The target is the HicB-like antitoxin of toxin-antitoxin system domain-containing protein from Acidaminococcus fermentans.

Target sequence: MKKWYPAIVTHQPPEEGFPAGCYSVDFPGMDACYTFGATMEEALEMAEDVLNLRMVEAEDAGEKIPAPPSLESIKVPPSSCLTLIQVDTLAYRKRNDTRAVKKTLSIPRWLDTLAQKKNINFSNVLQRALMREMGIGG

Starting binder sequence: GRRRRPLPSRVLLIIVRIMERFADEGVSPEELYEMVSEELDDEEAEILAENREVVLRQYGRFLARR

This is the structural model for those sequences.
Amino acid sequence: MKKWYPAIVTHQPPEEGFPAGCYSVDFPGMDACYTFGATMEEALEMAEDVLNLRMVEAEDAGEKIPAPPSLESIKVPPSSCLTLIQVDTLAYRKRNDTRAVKKTLSIPRWLDTLAQKKNINFSNVLQRALMREMGIGG
Amino acid sequence: GRRRRPLPSRVLLIIVRIMERFADEGVSPEELYEMVSEELDDEEAEILAENREVVLRQYGRFLARR
């Protein structure tokens, strides 16, 4: 799935390990989900990664994907700014889970003979067919 | 101070799941930290330890808002 989620970026006061403070990122409507970093760039990179991973895990578990809250409903505190973070679970999977697996299959002998004569790449054909069956790649 | 490493996404999601599962059972921030630590490999545990104070504070805020 592919959606944009609002996020609140806040510069936090200095604390141990962060003498200039740090940046935290919270997702409205997902109170337990947050990240932080020493710089705004680091915090936003971590926020994108954790949100995408959470949504990938929700898809794998068959859980309902939370809808992005409306921008009008979000109160942005002082020292904070509102930004948007994209979730694109297919892109995230393609980037982060590229491991190949072996599958042992049987096909009718006549089909195997014809496919070999044409030098068909079985793996490529199978991957394209699976993507089409699942509505991926279009 | 020295630069702390940010929490990996896997560690953050373990924290989130434990927080949501046990929020109503009166689990202390310290107990939650120990539960999270038990699910981590050595590298993840080192990064969690670097961020202990932040994690404990964020859980305290989560409990206060419930």
């Amino acid at each position: 799935m592919k959606k944009w989620y609002p996020a609140i970026v806040t510069h936090q006061p200095p604390e141990e390990g962060f003498p200039a403070g740090c940046y935290s990122v919270d997702f409205p409507g997902m109170d337990a989900c947050y990240t932080f970093g020493a710089t705004m760039e680091e915090a936003l990179e971590m926020a994108e990664d954790v949100l995408n991973l959470r949504m990938v895990e929700a898809e794998d578990a068959g859980e309902k994907i939370p809808a992005p809250p409306s921008l009008e409903s979000i109160k942005v505190p002082p020292s904070s700014c509102l930004t948007l973070i994209q979730v694109d679970t297919l892109a995230y999977r393609k980037r982060n889970d590229t491991r190949a697996v072996k599958k042992t299959l049987s096909i009718p002998r006549w089909l195997d003979t014809l496919a070999q004569k044409k030098n068909i790449n079985f793996s490529n054909v199978l991957q394209r067919a699976l993507m089409r069956e699942m509505g991926i790649g279009g | 101070g020295r630069r702390r490493r940010p929490l990996p996404s896997r560690v953050l999601l373990i924290i989130v799941r434990i927080m949501e599962r046990f929020a109503d059972e009166g689990v202390s921030p310290e107990e939650l930290y120990e539960m999270v630590s038990e699910e981590l490999d050595d590298e993840e545990a080192e990064i969690l330890a670097e961020n202990r104070e932040v994690v404990l504070r964020q859980y305290g805020r989560f409990l206060a808002r419930r």

All structures and effects on binding described here are computed, and none has been measured.

The first candidate carries M19F, in helix 1 of the binder, and its predicted affinity is higher than that of the starting design. Neither the methionine nor the phenylalanine holds a steady contact with the target, so the contacts do not explain the gain. The ring may help the binder's own packing, though that is only an inference. This candidate becomes the incumbent, the best design so far and the one that receives the next mutation.

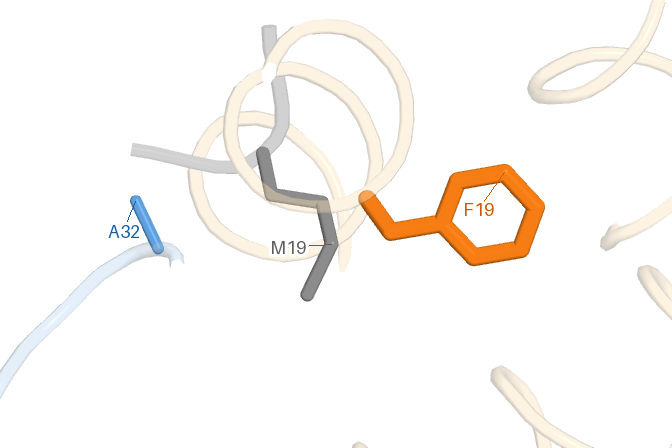
M19F is shown near target A32, with the old side chain in gray, the new one in orange and target residues in blue. The close-ups each come from a single predicted structure, whose polar contacts are dashed; the discussion ignores those that don't recur across predictions.

With F62Y, in helix 3, computed binding goes up. Both rings rest against target Y34, and tyrosine adds a hydroxyl that could suit the polar backbone nearby. The new contacts appear elsewhere, however: binder E20 packs against target A32 and hydrogen-bonds to its backbone, while binder Q58 loses a hydrogen bond to target E15. Y62 joins F19 in the incumbent.

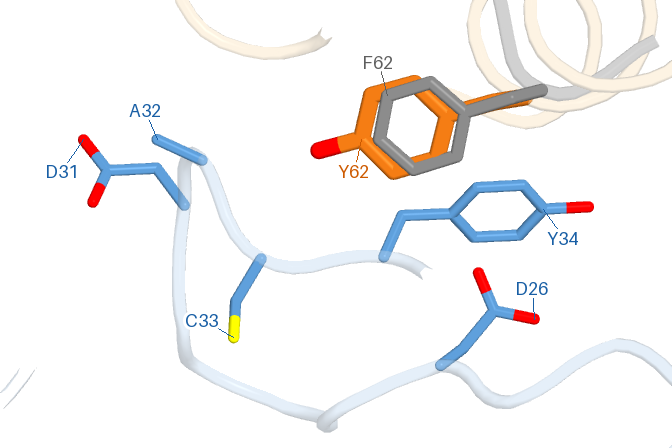
F62Y is shown with target D26, D31, A32, C33 and Y34.

Q58F, also in helix 3, comes out far behind in the prediction. The glutamine hydrogen-bonds to target Q12 and Y34 and packs against F36. Phenylalanine lies against all of these and C22 as well, but its ring cannot form those hydrogen bonds, and binder R61 also loses its bond to target Q12. Extra packing seems a poor exchange for polar pairing here, and Q58 stays.

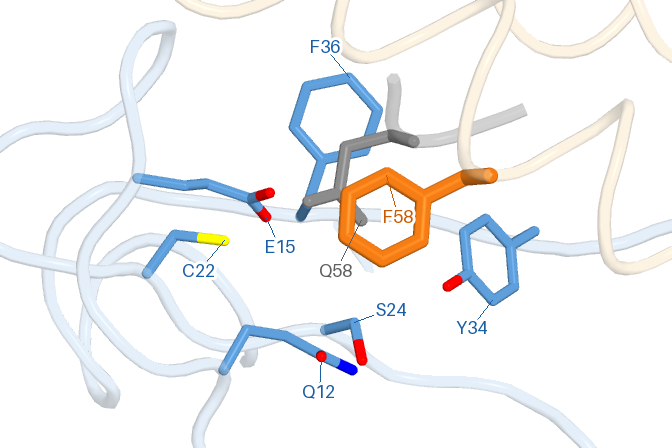
Q58F is shown with target Q12, E15, C22, S24, Y34 and F36.

Predicted affinity is much lower for S9W, in helix 1. The serine fits against target D49, V50 and L53, hydrogen-bonding to D49 and to the backbone of V50. In the candidate the binder adopts a different pose, with the tryptophan meeting target Q12 and P13 instead. The likely reason is that so large a ring cannot fit where serine sits against the target helix. The mutation is dropped.

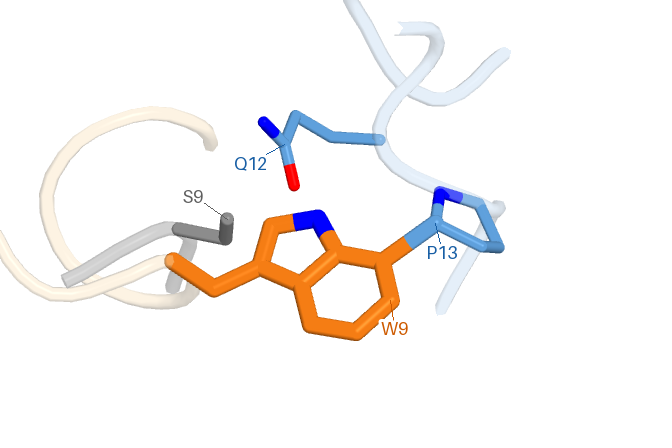
S9W is shown with target Q12 and P13, the old binder laid onto the new pose.

Y59H, in helix 3, comes out ahead in the prediction. Tyrosine packs against target Y34 and F36 and hydrogen-bonds to the Y34 backbone. The smaller histidine still packs and hydrogen-bonds with Y34 but leaves F36. Binder L12 now settles against target Y34, T35 and F36, giving up V50, which suggests that the smaller ring makes room for it. Binder S9 loses contact with target L53, and binder R17 loses its salt bridge to target E57. H59 is carried forward.

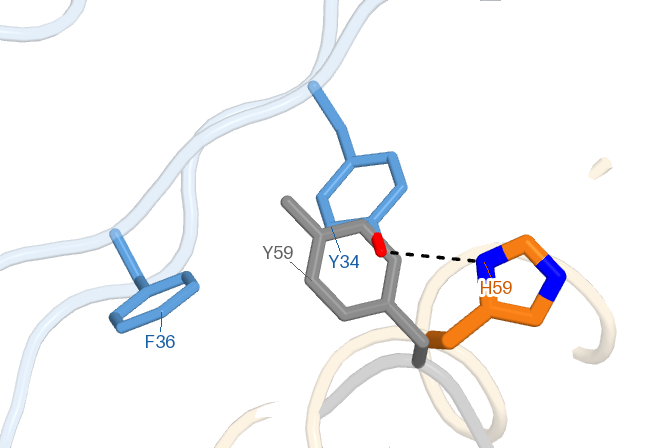
Y59H is shown with target Y34 and F36.

When Q58F is tried on this new incumbent, computed binding goes down sharply. Here the glutamine hydrogen-bonds to target S24 and packs against F36, whereas phenylalanine offers only packing, on Y34 and F36. Binder L12 loses those same target rings, and binder L13 loses target C33. The result in both backgrounds suggests that this site suits a slender polar side chain better than a bulky ring, so Q58 is retained.

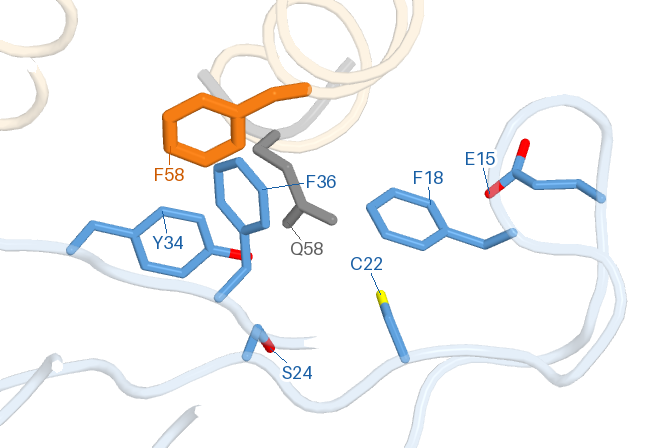
Q58F is shown with target E15, F18, C22, S24, Y34 and F36.

The candidate with Y62I has lower predicted affinity. In the incumbent, Y62 now hydrogen-bonds to the backbone of target A32 as well as lying against Y34. Isoleucine keeps only the packing, and new hydrogen bonds from binder E20 and R61 apparently do not compensate. Since tyrosine is preferred to both phenylalanine and isoleucine, its hydroxyl is the probable advantage. Y62 remains.

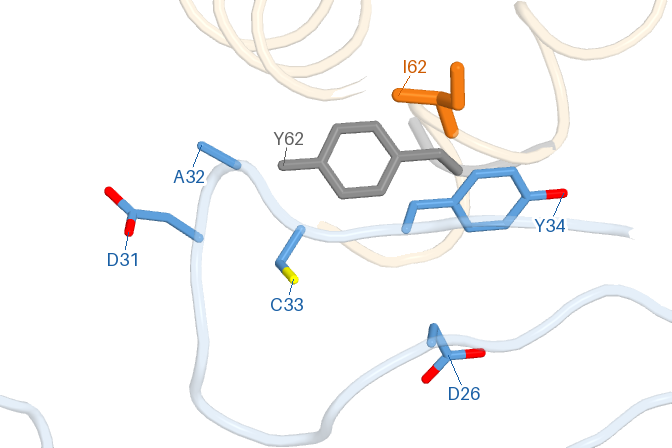
Y62I is shown with target D26, D31, A32, C33 and Y34.

R17H, in helix 1, leaves computed binding about where it was. The arginine no longer has its salt bridge to target E57, and neither it nor histidine makes a lasting contact, so there is little to lose. The incumbent keeps R17.

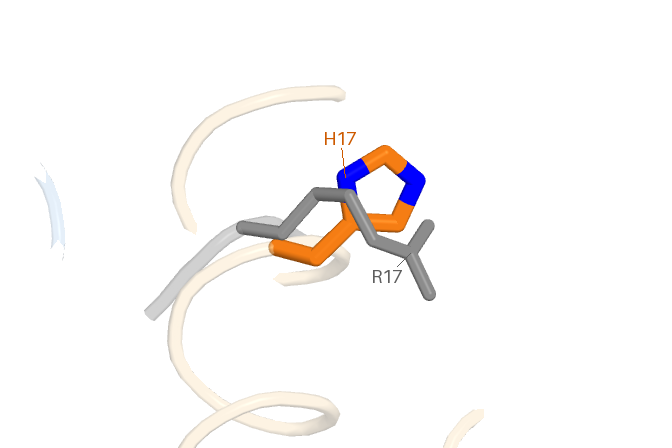
R17H is shown, with no target residue close enough to draw.

For V54I, in helix 3, predicted affinity is essentially unchanged. Valine packs against target F18 and F36, and isoleucine does the same while also reaching G17. Either branched hydrophobic side chain appears to satisfy these aromatic rings, and V54 stays.

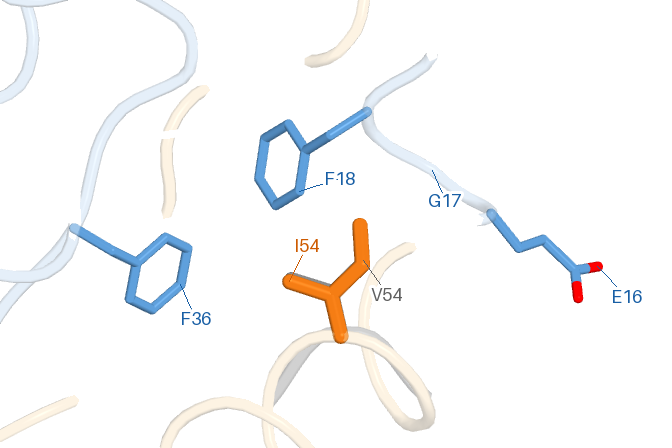
V54I is shown with target E16, G17, F18 and F36.

Its neighbor V55A comes out about level in the prediction. The valine only grazes target Y34, and alanine has no steady contact. Binder H59 also loses its packing on Y34, at no evident cost. Position 55 seems peripheral, and the incumbent is unchanged.

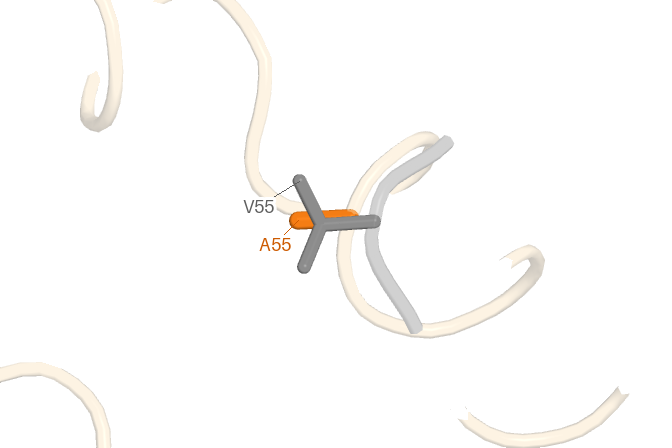
V55A is shown, with no target residue near enough to appear.

Computed binding holds steady with R61N, in helix 3. Arginine packs against target Q12 and forms a salt bridge with E15, which asparagine replaces with a hydrogen bond. Binder R57 loses its links to target E15 and E16, while binder Q58 switches its hydrogen bond from target S24 to E15. This polar network seems able to rearrange with little net effect. R61 is kept.

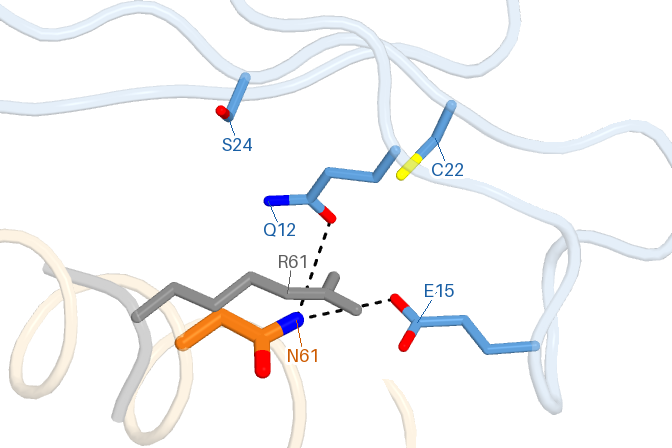
R61N is shown with target Q12, E15, C22 and S24.

R65N, near the end of the same helix, makes no clear difference to predicted affinity. Packing and a salt bridge with target D26 give way to a hydrogen bond with that residue. A neutral polar partner appears sufficient for this aspartate, but the incumbent retains R65.

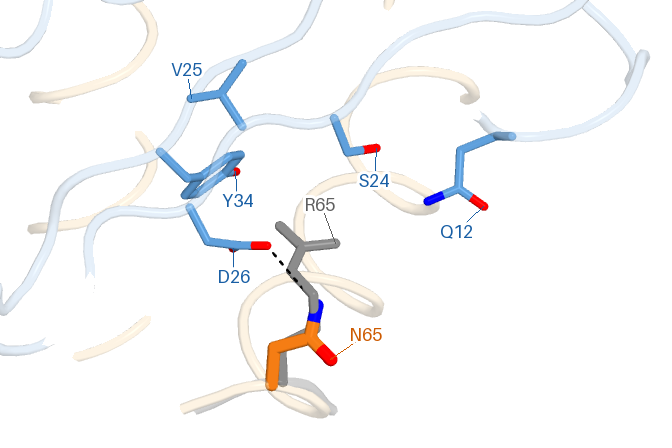
R65N is shown with target Q12, S24, V25, D26 and Y34.

In the binder's N-terminal loop, R4P roughly ties with the incumbent in the prediction. Proline preserves the arginine's packing against target F18 and adds G17, while binder R3 gains contact with target A38 and binder L12 loses target F36. Position 4 probably serves as a surface for F18 to rest on, with no need for charge. The mutation is not adopted.

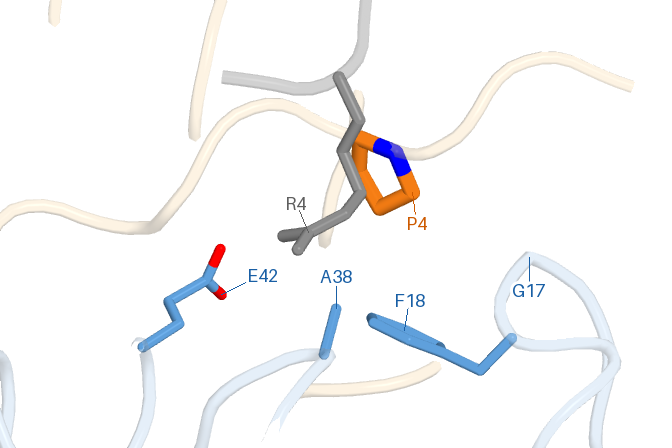
R4P is shown with target G17, F18, A38 and E42.

With V16A, in helix 1, computed binding scarcely moves. Alanine still reaches target A32 and Y34, as valine does, so a small nonpolar group seems enough. Binder E20 gains a hydrogen bond to the target A32 backbone but also approaches the like charge of D31. V16 remains.

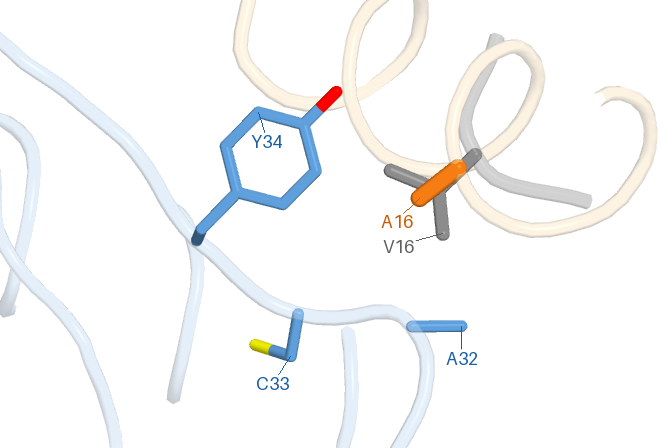
V16A is shown with target A32, C33 and Y34.

L7Y, in the N-terminal loop, gives a much lower predicted affinity. Leucine only brushes target F36 and M46, whereas tyrosine packs against F36. Around it, binder L12 loses its packing on target Y34, binder H59 loses its hydrogen bond to that residue, and binder Q58 trades target S24 for Y34. The larger ring may disturb the arrangement around Y34 and F36, at a cost that its own contact does not repay. The incumbent keeps L7.

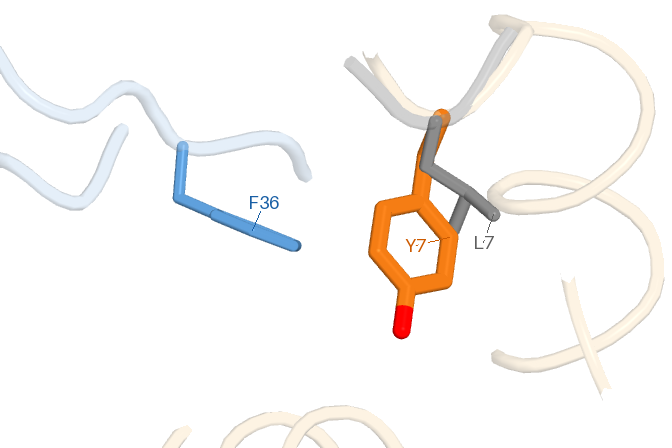
L7Y is shown with target F36.

Predicted affinity stays about the same with I15G, in helix 1. Isoleucine makes only a glancing contact with target Y34, and glycine has no steady one. Among other shifts, binder R17 regains its salt bridge to target E57 but nears the like charge of R54, and binder Q58 loses its bond to target S24. Glycine generally destabilizes helices, yet no penalty is evident here. I15 stays.

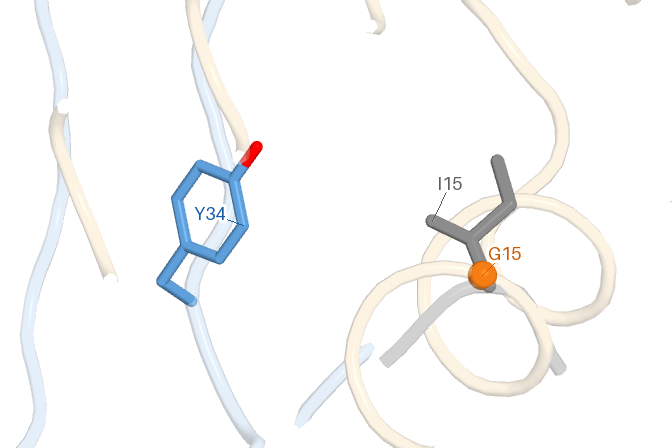
I15G is shown with target Y34.

The best design overall combines M19F, F62Y and Y59H. It comes out far ahead of the starting binder in the prediction, and its interface is modelled with confidence.

Final binder sequence: GRRRRPLPSRVLLIIVRIFERFADEGVSPEELYEMVSEELDDEEAEILAENREVVLRQHGRYLARR

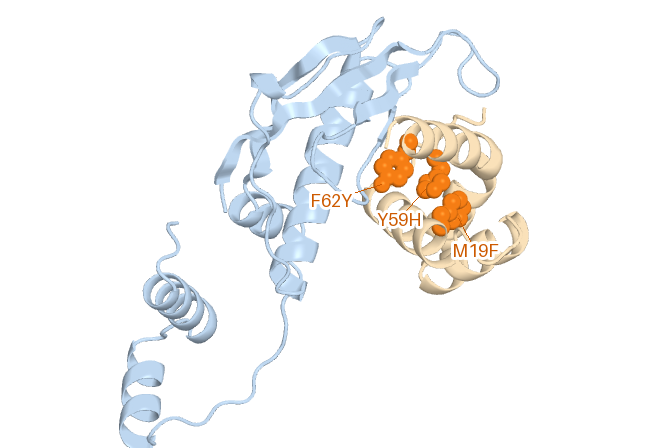
The whole final complex is shown, with the target in pale blue, the binder in pale orange and the side chains that differ from the start as orange spheres.

The predictions favor a binder that covers target Y34 and F36 with closely fitted side chains and supplies polar partners around them. In helix 1, they favor the small, hydrogen-bonding S9 over tryptophan against target D49 and V50. Binder L12 covers target Y34 through F36, and binder L13 covers target C33, V50, L53 and R54, although neither leucine is tested by mutation. In helix 3, the preferred residues are a polar glutamine at 58, a compact histidine at 59 and a tyrosine at 62, whose hydroxyl can reach the target backbone. Phenylalanine at 19 is favored too, without steady contact.

Valine or isoleucine serves at binder position 54, and valine or alanine at 16. At 61 and 65, asparagine does about as well as arginine opposite target E15 and D26, and positions 4, 15, 17 and 55 tolerate the substitutions tried. The changes to avoid are large aromatic rings at 7, 9 and 58 and the loss of tyrosine at 62. Even when a new ring adds packing of its own, computed binding can go down steeply.